An exposed, largely nonpolar stretch of helix offers a binder few charges or hydrogen bonds to steer by, so recognition has to rely heavily on shape. Such was the site on this target, a GNAT family acetyltransferase from Flavobacteriaceae.

Target sequence: MVRAKHEHKQLVVDILSKSFEKNMSVNFVVNGDTDKIPKLIAYCFDVGIEQGAVFVSDDQNAAAIILFPEKKNTTIKSIIRDMSLAFNVISIGRVLTVMRREKLIKSKQPQSPFIHLWYIGVYPEKTRKGVGSNLLNEVIQFCDTQAKDIYLETSNERNINFYLKHGFVHFDSIKEGLPYDLMLFMRNKLDVL

The starting design was a 63-residue minibinder: SIEEEYEEAMEELKFAYMIAKRAIDRSGMNREKKRKAKKNLDEVMEIFYERAKEAFEKEEKKQ

In silico complex, binder last:
């Protein structure tokens, strides 16, 4: 895999927008307006570059965004980015609804240090060919060099076995307060250091 | 400067508020739905005003 830079933004946006087109968590944010998904992913890309890392598979068919929660930094520039998301992607009438979801999810996240696997996706026509598993393995290897657990949440039941095969454990779910079920997964770090 | 960034954020908030309020006023919603939409808009704007002020104060202290 390659660690993405700003030059990879359009490629990552294209991969993840297509991968997440029918995703319930993403469609909750855009209120089912799939034309807004690329703008949402562009926002997430920028956050990932600043507060995490972005990766592209060697064949350029898969991408991942991870966050380092300890690198979260609320600046005036990050507030401007959040305003643009709120007004141009979410719509003002739904901002408080989306914020309630984020607060609920945050309340269930682990208390211990973790890396947040925020997005991982493959072009739809390239699924089930090992591309996603290979990228996830490489991301896990990167996270292991950081000596941190990996946390993710997913609304996609098709991905449960995918994460289980890679050492993730389902530790909680959010079944109330959302129009869909959200599953919370953790992979414990390797104590190889 | 941090002051210039803060002023820009506040101008963008003011512009976004004006656009959103105008869209509510020009909508086909009844009077009660318009009133609720404006209350929601005011609450969202207050959140962003407070976050921008807090970010400015934090960055100002780093100077």

All structures and binding effects described here were model predictions, and experiments might show otherwise.

The binder's first helix lay against target Ile76, Ile80, Met83 and Phe87. Its second ran along the site from target Ile92 and Leu96, past Met99 and Ile79, to Thr75. This design served as the initial lead.

The mutant Val44Thr/Phe48Leu showed a steep decline in predicted affinity from the lead. On the binder's second helix, Val44 had nestled among target Ile92, Val95 and Leu96, while Phe48 covered target Asp82, Met83 and Ala86. The mutant could not be placed reliably on the target. A hydroxyl among nonpolar groups and the loss of an aromatic ring were both plausible causes.

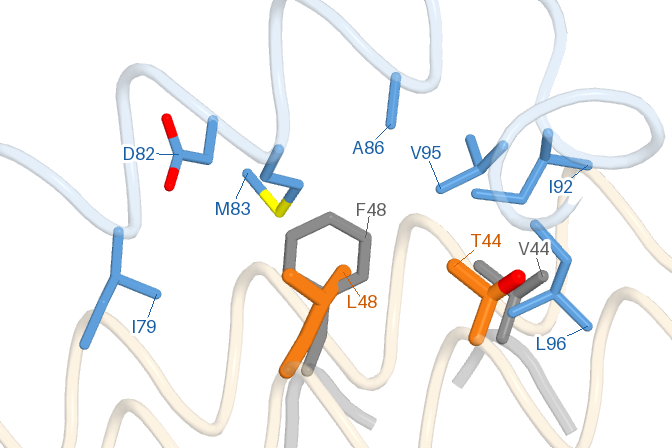
Val44Thr/Phe48Leu, with old side chains in gray, new ones in orange and target residues, including Met83, Ile92 and Leu96, in blue. Here and below, any dashes link polar atoms that lie close in one sampled model; the description keeps to bonds found in a majority of the models.

With Phe48Val/Glu59Ser, computed affinity fell sharply, and no dependable binding arrangement emerged. Valine probably could not span the surface that the ring had covered. Binder Glu59, near the end of the second helix, had only grazed target Thr75, but its replacement may also have contributed.

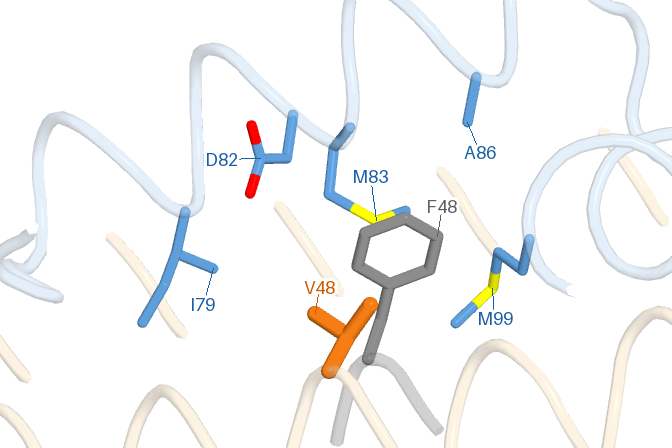
Phe48Val with target Ile79, Asp82, Met83, Ala86 and Met99.

The modeled complex suggested that Ile2Ala/Arg51Ser loosened binding. Serine still met target Ile79, as arginine had, but alanine gave up the hold of binder Ile2 on target Ile76, and binder Phe56 lost that partner too. Thinner nonpolar cover around Ile76 offered one explanation.

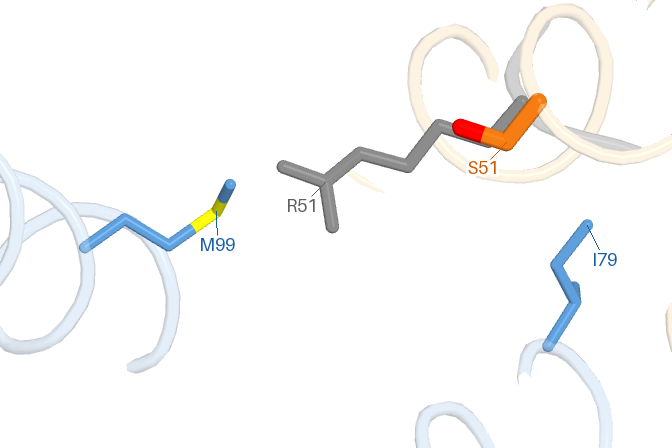
Arg51Ser beside target Ile79 and Met99.

Asn40Gln amounted to a predicted loss for binding. On the second helix, Asn40 had hydrogen-bonded to the backbone of target Ile92, whereas glutamine merely brushed target Gly93. The extra methylene apparently carried the amide out of position. Elsewhere, binder Glu12 gained contact with target Ile80, and binder Phe56 left target Ile76.

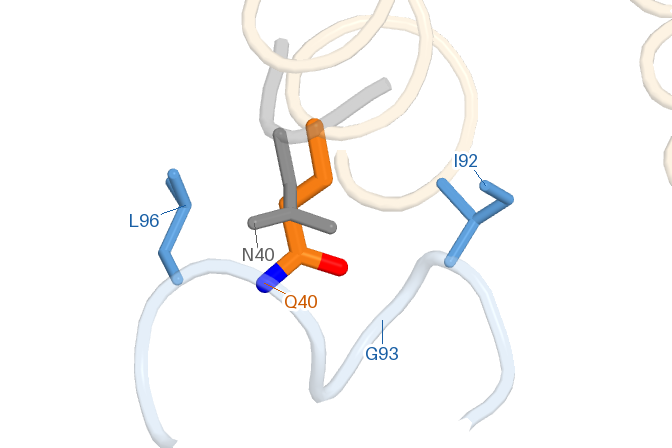
Asn40Gln near target Ile92, Gly93 and Leu96.

For Leu41Ile/Arg51Lys, the computed verdict was an impaired binder. These conservative mutations kept their respective contacts with target Ile92 and Ile79, yet the hydrogen bond from binder Asn40 disappeared. Branching closer to the backbone at position 41 may have disturbed its neighbor, although the lysine's share could not be separated.

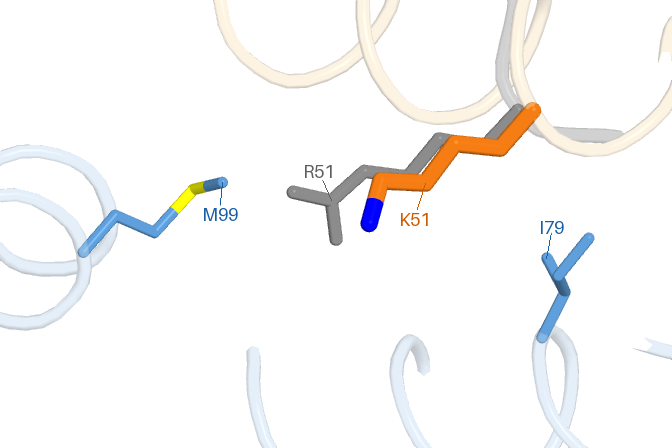
Arg51Lys beside target Ile79 and Met99.

Ala16Ile/Glu59Lys brought a large decline in predicted affinity. Ala16, on the first helix, had sat against target Phe87, and the mutant's position on the target was too uncertain to interpret. Isoleucine may have crowded the ring, or the charge reversal near target Thr75 may have been unfavorable.

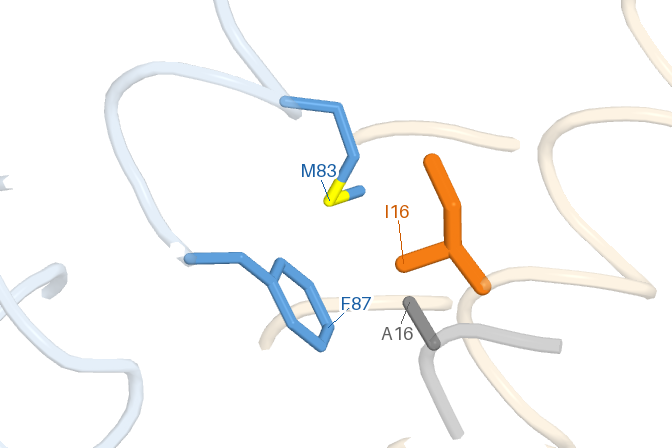
Ala16Ile with target Met83 and Phe87.

With Ile2Met/Glu59Pro, modeled affinity dropped far below that of the current lead. The original residues had met target Ile76 and, faintly, Thr75, but the mutant yielded no trustworthy complex. Proline tends to disrupt helices and methionine is more flexible than isoleucine, so either could have unsettled this end of the interface.

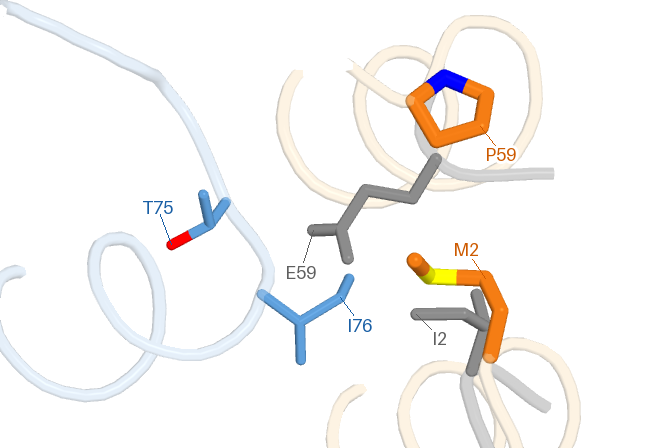
Ile2Met/Glu59Pro near target Thr75 and Ile76.

Modeling suggested that Arg51Gln/Glu59Lys greatly loosened binding, again leaving the binder's placement unresolved. Arg51 had leaned on target Ile79, and glutamine offered a shorter hydrocarbon stretch for that role. However, every mutant that replaced binder Glu59 had fared very badly, so its faint contact with target Thr75 may have understated its importance.

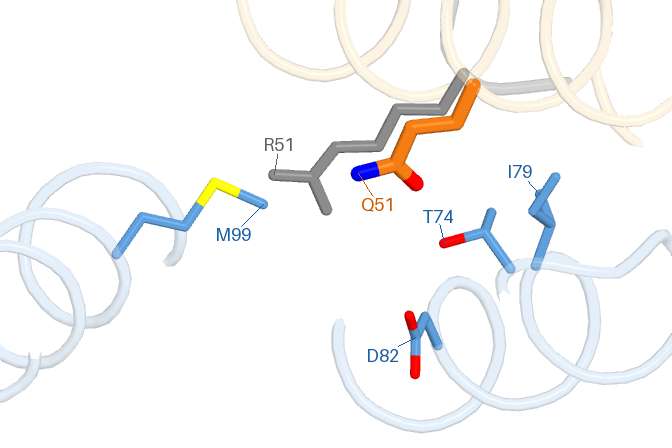
Arg51Gln with target Thr74, Ile79, Asp82 and Met99.

Ala37Leu was essentially a non-event for predicted binding. Alanine at this second-helix position had made no lasting contact, and leucine only skimmed target Gly93, while binder Phe56 lost touch with target Ile76. The added bulk seemed to find little surface to bury, and the starting design remained the current lead.

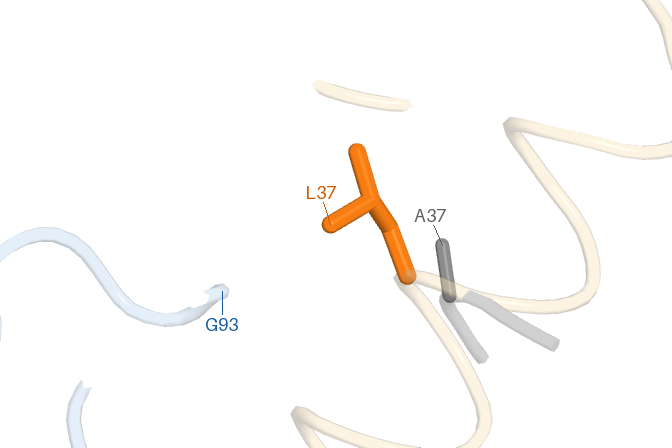
Ala37Leu near target Gly93.

The Ile47Trp mutant was predicted to be a poorer binder. Tryptophan rested on target Met99, as isoleucine had, but binder Asn40, about two turns back along the second helix, lost its hydrogen bond. Accommodating the large indole may have shifted that helix.

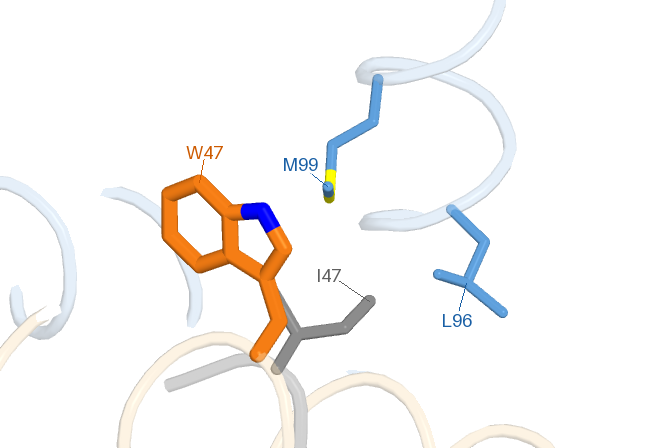
Ile47Trp with target Leu96 and Met99.

Ala52Leu gave a large improvement in predicted affinity and became the current lead. From the second helix, alanine had scarcely reached target Ile76 and Ile79, whereas leucine settled against Ile79. Binder Leu13 also gained contact with target Phe87. The longer aliphatic side chain probably filled a nonpolar gap and helped seat both helices.

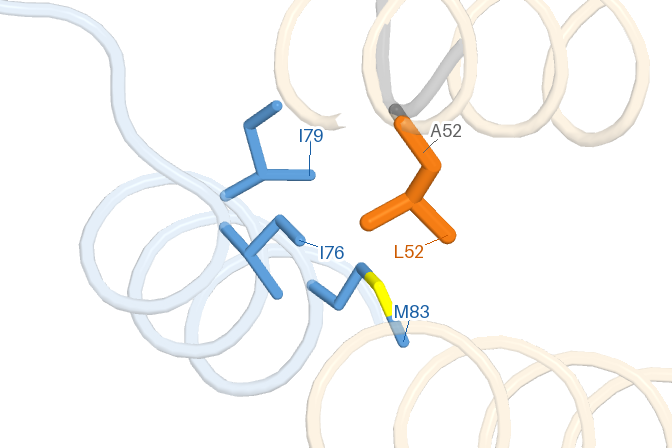
Ala52Leu among target Ile76, Ile79 and Met83.

With Phe48Ala added to this new lead, computed affinity fell steeply. Alanine retained target Met83 but lost Asp82 and Ala86. Other contacts rearranged: binder Leu13 traded target Phe87 for Ile80, binder Leu52 gained target Ile76 as binder Tyr6 lost it, and binder Glu59 left target Thr75. This single mutation isolated the value of Phe48, whose broad ring appeared to anchor the middle of the interface.

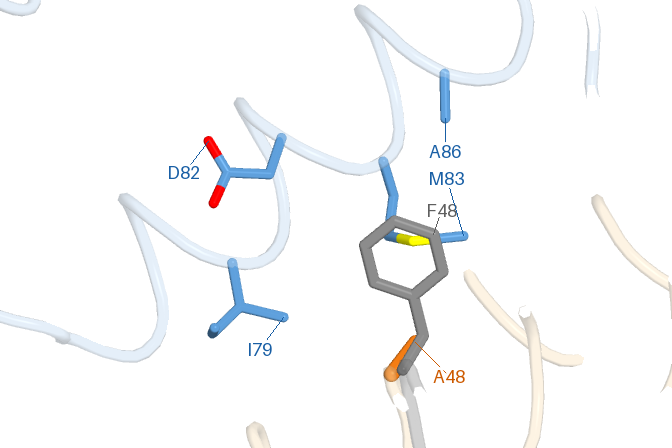
Phe48Ala with target Ile79, Asp82, Met83 and Ala86.

The modeled complex indicated that Glu43Asp left binding about unchanged, and the mutation was not kept. Glu43, on the second helix, had lain against target Leu96, which the shorter aspartate hardly reached. That contact between an acidic and a nonpolar side chain presumably contributed little.

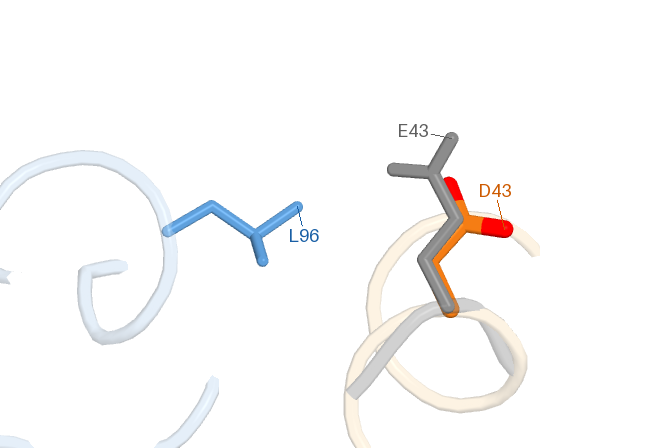
Glu43Asp beside target Leu96.

Ala20Thr/Met45Thr counted as a predicted gain for binding, and both mutations joined Leu52 in the current lead. On the first helix, Thr20 reached target Ile92, where alanine had made no persistent contact. On the second, position 45 only brushed target Phe87 before and after. Binder Leu41 gained target Phe87 and binder Leu52 gained target Ile76, while binder Ala55 left target Thr75 and Ile76, and binder Lys58 lost a hydrogen bond to target Asn73. The new packing may have outweighed these losses, but neither mutation could be credited alone.

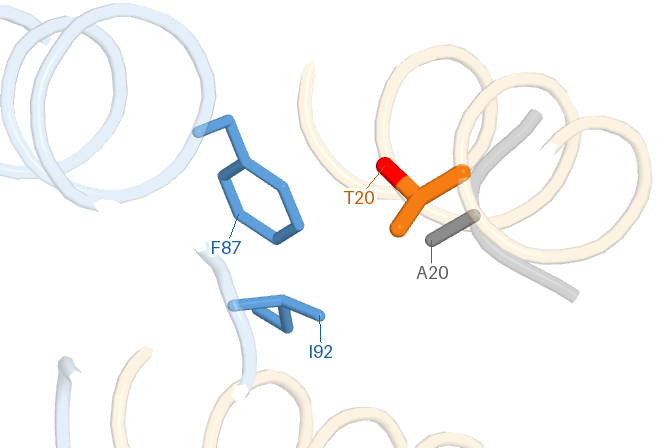
Ala20Thr with target Phe87 and Ile92.

Ile2Arg/Tyr17Met, both on the first helix, was judged an impaired binder in the prediction. Arginine kept only a trace of isoleucine's contact with target Ile76, position 17 stayed at the fringe of target Phe87, and binder Thr20 gained contact with that ring. A charged side chain was probably a poor partner for Ile76, though removing the tyrosine may also have mattered.

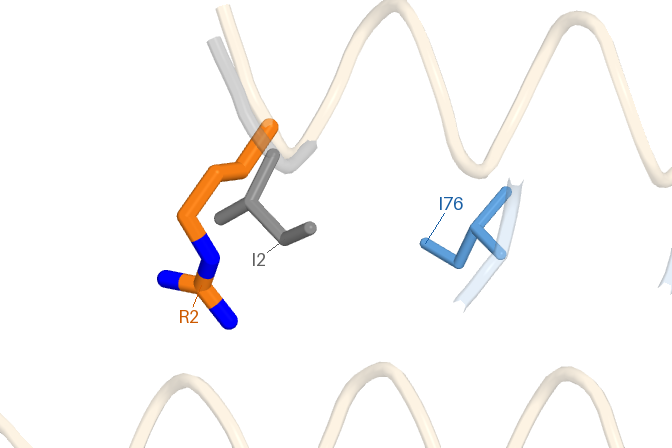
Ile2Arg beside target Ile76.

The best design overall was therefore Ala20Thr/Met45Thr/Ala52Leu, with a confidently modeled interface and far better predicted binding than the start.

Final sequence: SIEEEYEEAMEELKFAYMITKRAIDRSGMNREKKRKAKKNLDEVTEIFYERLKEAFEKEEKKQ

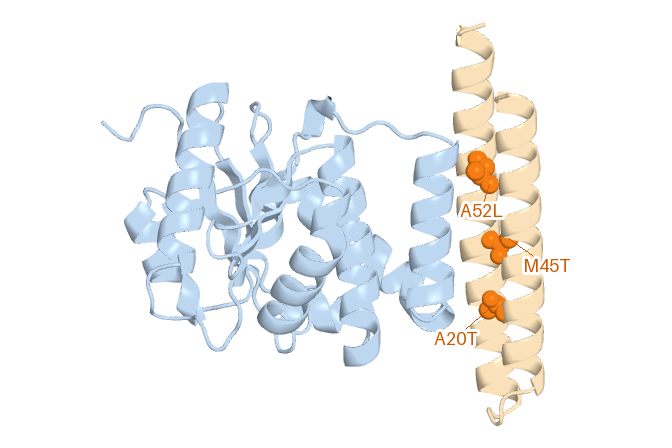
The whole final complex, with the target in pale blue, the binder in pale orange and the Ala20Thr/Met45Thr/Ala52Leu side chains as orange spheres.

The predictions favored a continuous, closely fitted nonpolar face. At its center, binder Phe48 spread an aromatic ring over target Asp82, Met83, Ala86, Phe87 and Met99. To one side, binder Leu52 supplied aliphatic bulk against target Ile76, Ile79 and Met83, with binder Ile2, Tyr6 and Phe56 also surrounding Ile76. To the other, binder Leu13, Ala16, Leu41, Val44 and Ile47 provided aliphatic cover from target Met83 to Met99. Threonines at binder positions 20 and 45 were favored as a pair. Asparagine was preferred to glutamine at position 40, although in the final complex it rested against target Gly93 without its earlier hydrogen bond.

The predictions argued most directly against shrinking binder Phe48, lengthening Asn40 or placing tryptophan at position 47. Paired mutations also counseled, less certainly, against polarity at position 44, bulk at position 16 and replacement of Ile2, Leu41, Arg51 or Glu59. Added size was favored where it appeared to close a gap against the target's nonpolar side chains.